# Changing a minibinder against ribonuclease E inhibitor RraB

The target is ribonuclease E inhibitor RraB from Alphaproteobacteria.

Target sequence: MTTPAGSLPDYPDDEDGKALRNIALSGSDMSRPMVVDFAIDASSKSIALACLAAIEDAGFEGQLYQDEDDQRWAVYVAIRMIAEYDGIMRTQKILGELVADHGGTPDGWGTFGNVDGAQ

Starting binder sequence: QRSIFDSESEDVDEALRYLRRLLRRYAKNGSEEILEEIIEVLDELSDVFGYREDELDKLLSDYAFARR

Predicted complex (target, then binder):
């Protein structure tokens, strides 16, 4: 089976693979782009602002957010992409490298998928 | 966050982006405060942007996330 339509990739059994399997089983077309939010955790506003600056300087769209429950900060990076496992992992690595010197840490990702064009 | 005089499509995209962030946070650190924020955004999607209940239910059921 070499065509992408109608078959699921053999996703790894890690958290990223489980999420991708769930997205596909919910009916998303994994050959088409969807908006994926990547999260960067930060322990302070000054760290988050430095991370945001590095992310935007690299050409990504980032947005600052404060978790009111624990006073931690985050930068969310929205990327419209084909959600293949290797692409997800590479994107997390790129973002992690952009923010590591500033104290930021990759903290996962999420998406609504692309079933009804909610993107 | 821009005023309501900005492009309507950009306002909807911002609300959806915010909802995705809240859903991820709720899954990690569920709290009544985060749940209340989720409800407020769902109300905005309904009252301001015209989402029907079935459309909101689908967004919530389709949401997927990974921790890493």
């Amino acid at each position: 089976m070499t065509t992408p339509a109608g078959s699921l990739p053999d996703y790894p059994d890690d958290e990223d693979g489980k999420a991708l399997r769930n997205i596909a089983l919910s009916g998303s077309d994994m050959s088409r782009p969807m908006v994926v939010d990547f999260a960067i955790d930060a322990s302070s506003k000054s760290i988050a602002l430095a991370c945001l600056a590095a992310i935007e300087d690299a050409g990504f769209e980032g947005q600052l957010y404060q978790d009111e429950d624990d006073q931690r900060w985050a930068v969310y990076v929205a990327i419209r992409m084909i959600a293949e496992y290797d692409g997800i992992m590479r994107t997390q690595k790129i973002l992690g490298e952009l923010v590591a010197d500033h104290g930021g840490t990759p903290d996962g990702w999420g998406t609504f998928g692309n079933v009804d064009g909610a993107q | 966050q821009r005023s309501i005089f900005d492009s309507e499509s950009e306002d909807v995209d911002e609300a959806l982006r915010y909802l995705r962030r809240l859903l991820r946070r709720y899954a990690k650190n569920g709290s009544e405060e985060i749940l209340e924020e989720i409800i407020e955004v769902l109300d905005e999607l309904s009252d301001v942007f015209g989402y029907r209940e079935d459309e909101l239910d689908k967004l919530l059921s389709d949401y997927a996330f990974a921790r890493r």

All structures and binding effects described here are computed predictions, not measurements.

## Step 1: E14V/L16W/L59V/F65N

E14V/L16W/L59V/F65N ranks worse than the starting binder, which remains the parent sequence. In the parent, L16 in the first helix and L59 in the third both rest against F112, in a target loop, while E14 hydrogen-bonds to target Q63. The binder's F65 only grazes the target. The variant has no reliable placement, but enlarging one leucine and shortening the other may spoil the fit around F112.

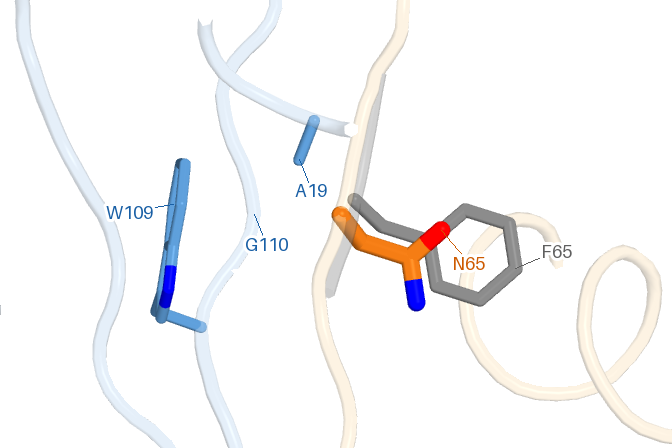
F65N near target A19, W109 and G110, with the old side chain gray, the new one orange and target residues blue. In every panel, a dashed line is a polar contact in that particular model; the text counts only contacts that most of the models share.

## Step 2: E14L/L59K/A66L/R68Q

With E14L/L59K/A66L/R68Q, computed binding goes down, and the parent stays. The binder's A66 lies in a short strand whose backbone pairs with target W109, and the nearby R68 forms a salt bridge with target D16. Glutamine gives up that charge, lysine puts a charge where leucine met target F112, and L14 cannot keep the bond to target Q63. Any of these could contribute, and the new contacts are uncertain.

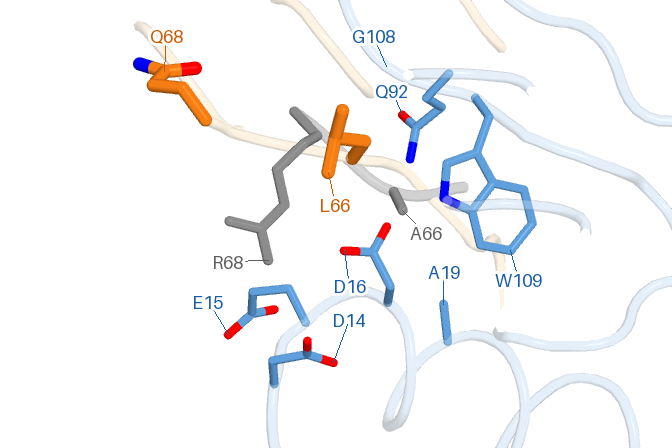
A66L and R68Q beside target E15, D16, Q92 and W109.

## Step 3: R20F/R21W/L22E/L23S

R20F/R21W/L22E/L23S is predicted to be damaging and is dropped. In the parent's first helix, R20 pairs with target D37 while lying along T111 and F112. The binder's R21 reaches target Q63 and Y76, and L23 adds hydrophobic contact with F112. Losing both the salt bridge and that leucine is a plausible cause, though the variant cannot be placed dependably.

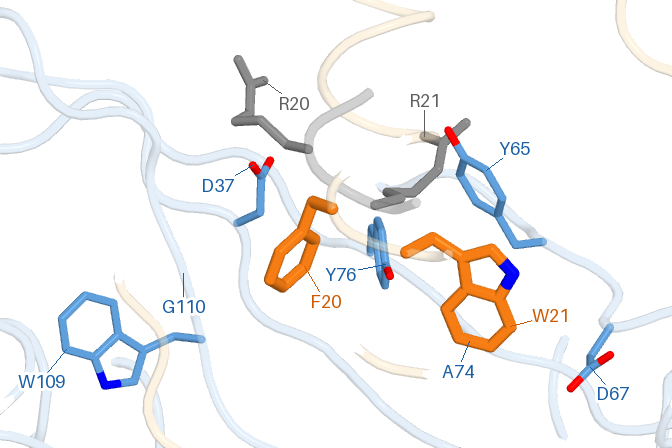
R20F and R21W near target D37, Y65, Y76 and W109.

## Step 4: Y18R/L22K/E33Q/A64G

The Y18R/L22K/E33Q/A64G variant ranks worse, leaving the parent in place. The binder's Y18 lies against target Y65, and its A64 touches target I23 while pairing backbones with T111. Glycine removes the methyl group and makes a strand more flexible, which might loosen this pairing. E33Q removes a negative charge near target D69, but no clear binding mode emerges to show a benefit.

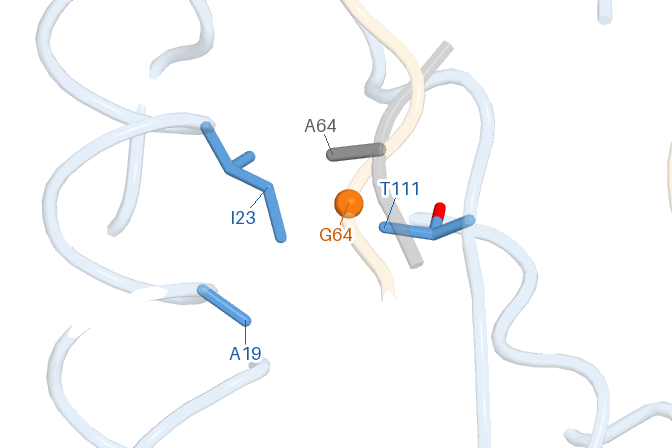
A64G beside target A19, I23 and T111.

## Step 5: L19I/R21W/K58W/Y63N

Computed binding falls with L19I/R21W/K58W/Y63N, so none is kept. The parent's L19 meets target F112, K58 lies against target V115 and D116, and Y63 covers target G110, T111 and F112. Glycine leaves the target backbone exposed, a good resting place for a flat ring, and asparagine probably covers it less well. The variant's own position is unresolved.

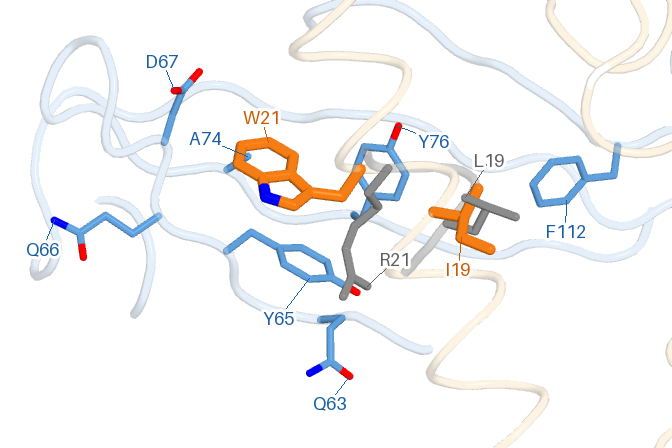
R21W and L19I with target Q63, Y65, Y76 and F112.

## Step 6: E37H/Y63Q

E37H/Y63Q is predicted to be damaging, and the parent is unchanged. The binder's E37, in the second helix, sits near the like-charged target E68, so replacing it looks harmless. That makes the loss of the Y63 ring from target G110–F112 the likelier cause, although the changes are not separated and the modelled complex is unreliable.

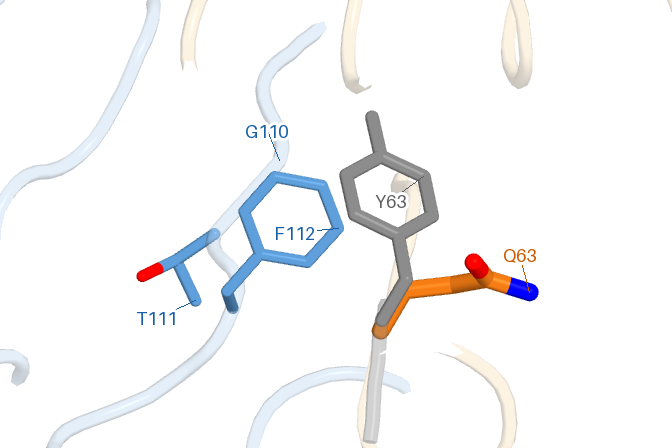
Y63Q over target G110, T111 and F112.

## Step 7: R20I/K28R/S31R/K58M

R20I/K28R/S31R/K58M ranks below the parent and is set aside. K28R preserves the charge that pairs with target D107, and S31R adds one near target D69. Isoleucine at binder position 20, however, cannot form a salt bridge with target D37. Without a trustworthy placement, one can only infer that positive charge elsewhere does not replace that pairing.

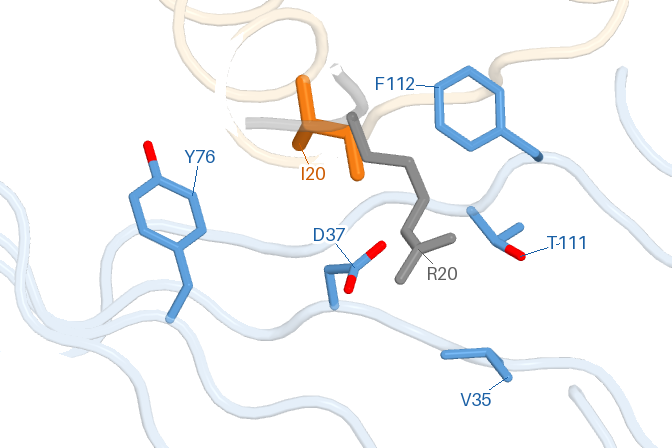
R20I near target V35, D37, Y76 and F112.

## Step 8: R17E/R20D/L23F/Y63H

For R17E/R20D/L23F/Y63H, computed binding goes down, and the parent stands. The binder's R17 and R20 form salt bridges with target E61 and D37, respectively, so reversing their charges would set acid against acid. The other changes reshape contacts with target F112. Repulsion is a reasonable explanation, though the variant finds no well-defined position.

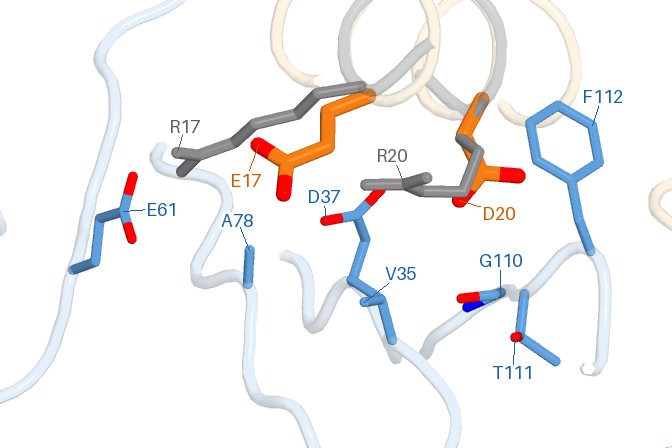
R17E and R20D, laid onto the earlier design's pose, near target D37, E61 and F112.

## Step 9: R25I/K28H/E37M/Y63S

R25I/K28H/E37M/Y63S also ranks worse and is discarded. The parent's R25 hydrogen-bonds to target Y65 and pairs with D67, while its K28 pairs with target D107. Isoleucine is uncharged and histidine mostly so, which would forfeit both salt bridges, and serine removes the ring at binder position 63. The new arrangement is too uncertain to separate these effects.

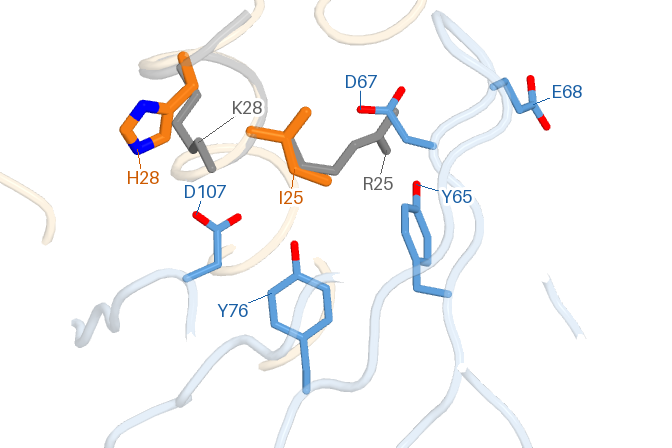
R25I and K28H, laid onto the earlier design's pose, near target Y65, D67 and D107.

## Step 10: R17K/K58P/D62E/R67E

The prediction for R17K/K58P/D62E/R67E is damaging, so the parent carries on. Lysine keeps the charge that R17 offers target E61, and the binder's D62 and R67 make only glancing contacts. Proline may distort the third helix, however, and E67 would bring a negative charge near target E15. No dependable complex is available to check either idea.

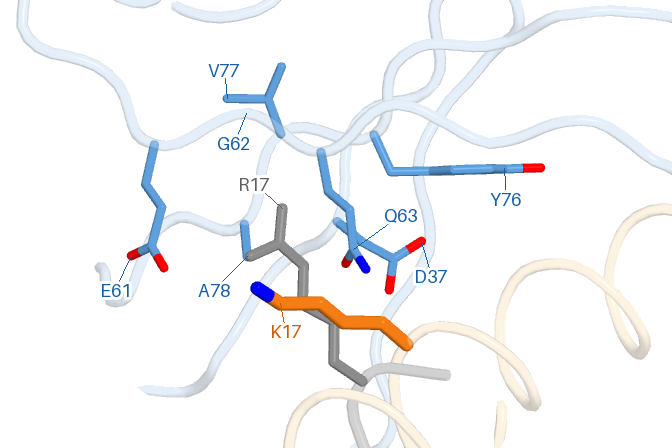
R17K near target E61, Q63 and Y76.

## Step 11: R21K/E37K

R21K/E37K ranks worse, and the starting binder is still the parent. Lysine keeps the charge of R21, which contacts target Q63 and Y76, and at binder position 37 it could attract target E68. Both look reasonable, yet the variant has no convincing placement, and the old contacts do not explain the result.

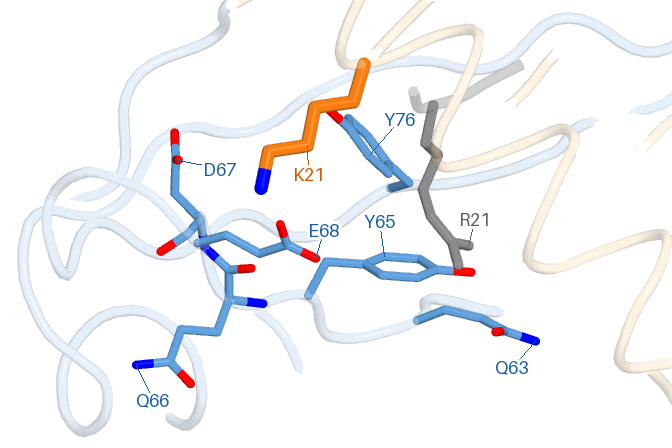
R21K near target Q63, Y65 and Y76.

## Step 12: R24F/A64T

With R24F/A64T, computed binding goes up sharply, and this becomes the parent sequence. The binder's R24 bonded to target Y76 and D107. F24 gives up those polar bonds and instead nestles among target A39, Y76, D107, G108 and W109, a largely nonpolar patch that seems to suit a ring.

In the binder's strand, T64 keeps the backbone pairing with target T111 and touches A19 as well as I23. Threonine's branched side chain generally favors strands. New salt bridges also join binder K28 to target D41 and binder R67 to target D107. Either change, or both, could account for the gain.

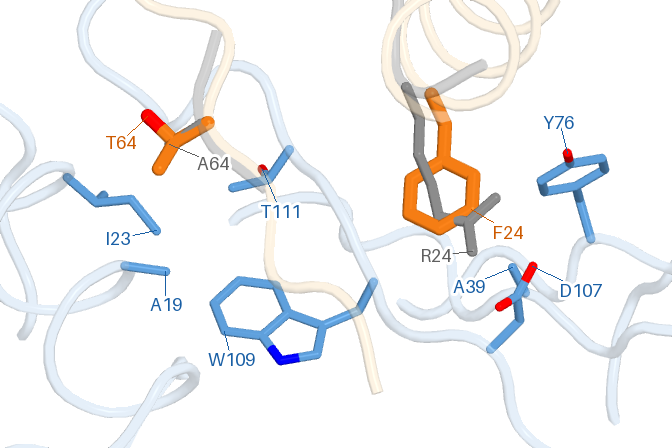
R24F and A64T with target A19, I23, A39, Y76, W109 and T111.

## Step 13: L19M/E55S/T64K/A66N

L19M/E55S/T64K/A66N ranks far worse, so the step 12 parent stays. The binder's T64 and A66 both pair with the target's strand, and lysine would put a long, charged chain against target A19 and I23. L19M alters a contact with target F112, while E55 has no lasting contact. The variant loses any clear placement, perhaps because the strand no longer fits.

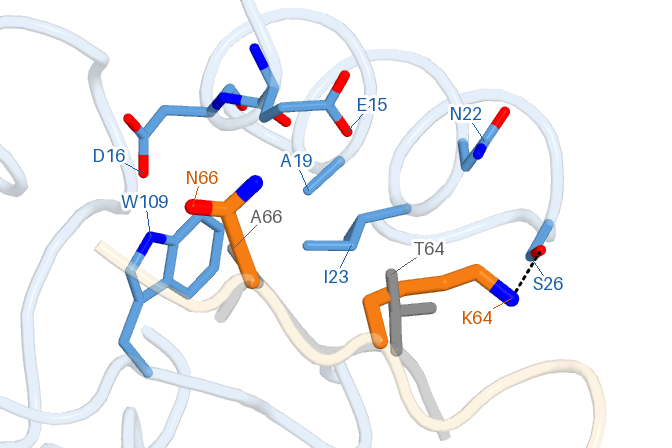
A66N and T64K near target D16, A19, I23 and W109.

## Step 14: R2K/F5N/R17Q/I39E

R2K/F5N/R17Q/I39E is predicted to be advantageous and is carried forward. Binder positions 2, 5 and 39 have no steady target contact before or after. Q17 keeps the hydrogen bond to target Q63 but loses the salt bridge with E61, which therefore appears dispensable. Meanwhile, the binder's R21 gains a salt bridge with target D37, and its S31 loses a bond to target D69. These contacts do not clearly explain the improvement.

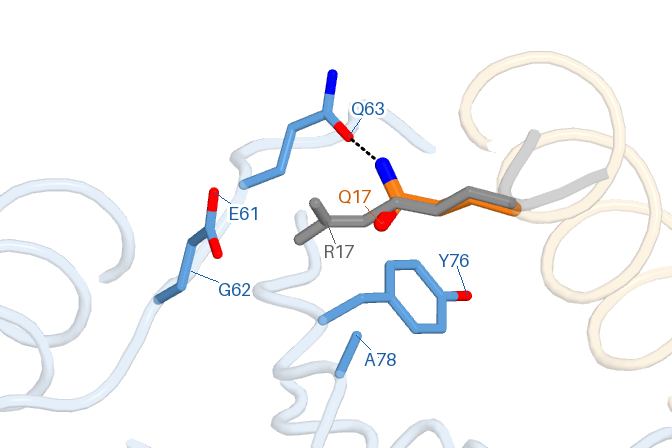
R17Q beside target E61, Q63 and Y76.

## Step 15: Q17N/L23M/F65G/A66N

Computed binding drops steeply with Q17N/L23M/F65G/A66N, and the step 14 parent is retained. The shorter N17 loses the bond to target Q63, while M23 still meets target F112. N66 keeps its backbone pairing with target W109 and even adds a hydrogen bond to D16. However, binder L16 loses target F112, and binder R67 loses target D107. Adjacent glycine and asparagine, both poor strand formers, may destabilize the binder's strand.

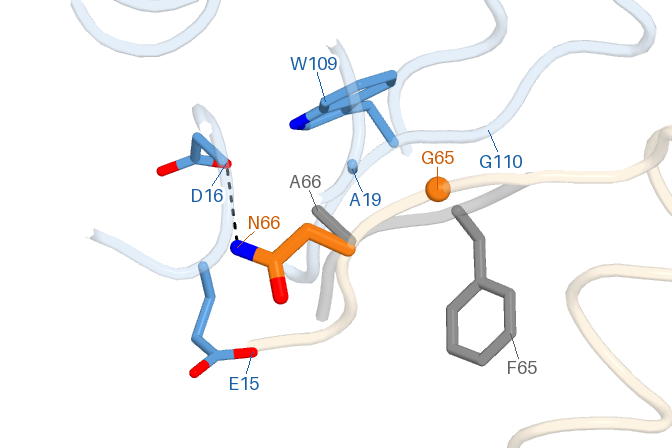
A66N and F65G near target E15, D16, W109 and G110.

## Step 16: S3F/R21V/E33T/D62N

S3F/R21V/E33T/D62N ranks better and becomes the parent. The binder's S3 had no steady contact, whereas F3 lies against target Q63 and Y65. V21 trades arginine's bonds to target D37 and Q63 for nonpolar contact with Y65 and Y76. T33 removes a charge close to target E68, and N62 still only brushes the target.

Elsewhere, binder R25 gains a hydrogen bond to target Y76 and binder S31 regains target D69, while binder Q17 loses target Q63. Better covering of the tyrosines and less repulsion could both help, but no change is isolated.

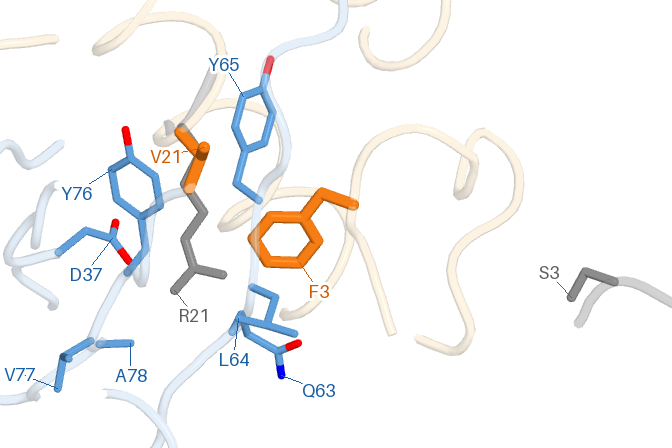
R21V and S3F near target D37, Q63, Y65 and Y76.

## Step 17: K2R/F3H/L16R/A66R

K2R/F3H/L16R/A66R is predicted to be damaging and is not kept. H3 loses the contacts with target Q63 and Y65, and R16 leaves target F112, though it bonds to the backbone of Q119. The binder's R25 also loses its hold on target Y65, D67 and Y76. R66 gains a salt bridge with target D16, but that apparently does not offset these losses.

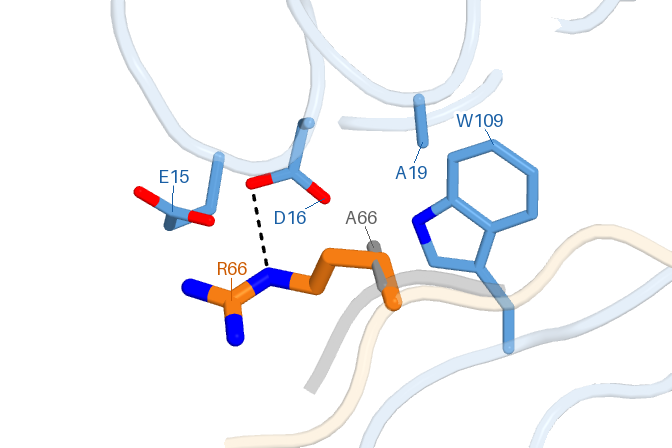
A66R beside target E15, D16, A19 and W109.

## The resulting design

The best design comes from step 16 and carries R2K/S3F/F5N/R17Q/R21V/R24F/E33T/I39E/D62N/A64T. It ranks far better than the start, and its interface is predicted with confidence.

Final binder sequence: QKFINDSESEDVDEALQYLRVLLFRYAKNGSETILEEIEEVLDELSDVFGYREDELDKLLSNYTFARR

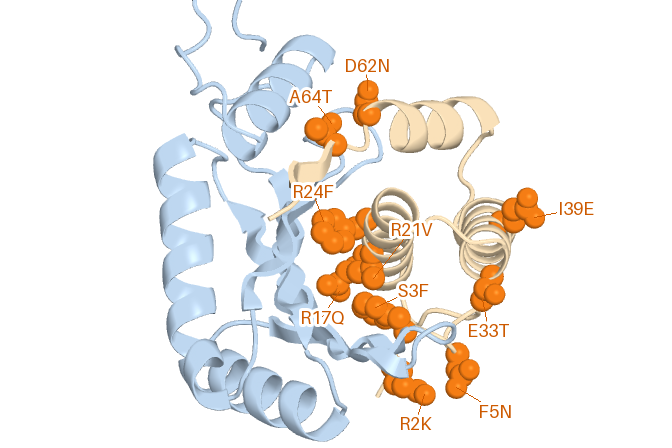
The whole final complex, with the target pale blue, the binder pale orange and side chains that differ from the start as orange spheres.

## What this target wants from a binder

The predictions favor nonpolar contact around the target's aromatic residues. Binder L16, L19, L23, L59 and Y63 gather around target F112, and every variant replacing one of them ranks worse. A ring at binder position 24 suits the patch by target A39, Y76 and W109, while F3 and V21 cover target Y65. Compact valine appears to suit position 21 better than tryptophan or lysine.

They also favor a binder strand paired with target W109 and T111, with threonine at position 64 and alanine at 66. Positive charge belongs where it meets a target acid: R20 with D37, R25 with D67, and R68 with D16. At binder position 17, neutral glutamine suffices and ends up hydrogen-bonded to target D37.

The predictions argue against glycine in the strand, lysine at 64, larger residues at 66, acids facing target D37, and trading hydrophobic contacts for extra polar bonds. Because every step combines changes, these preferences remain inferences about individual positions.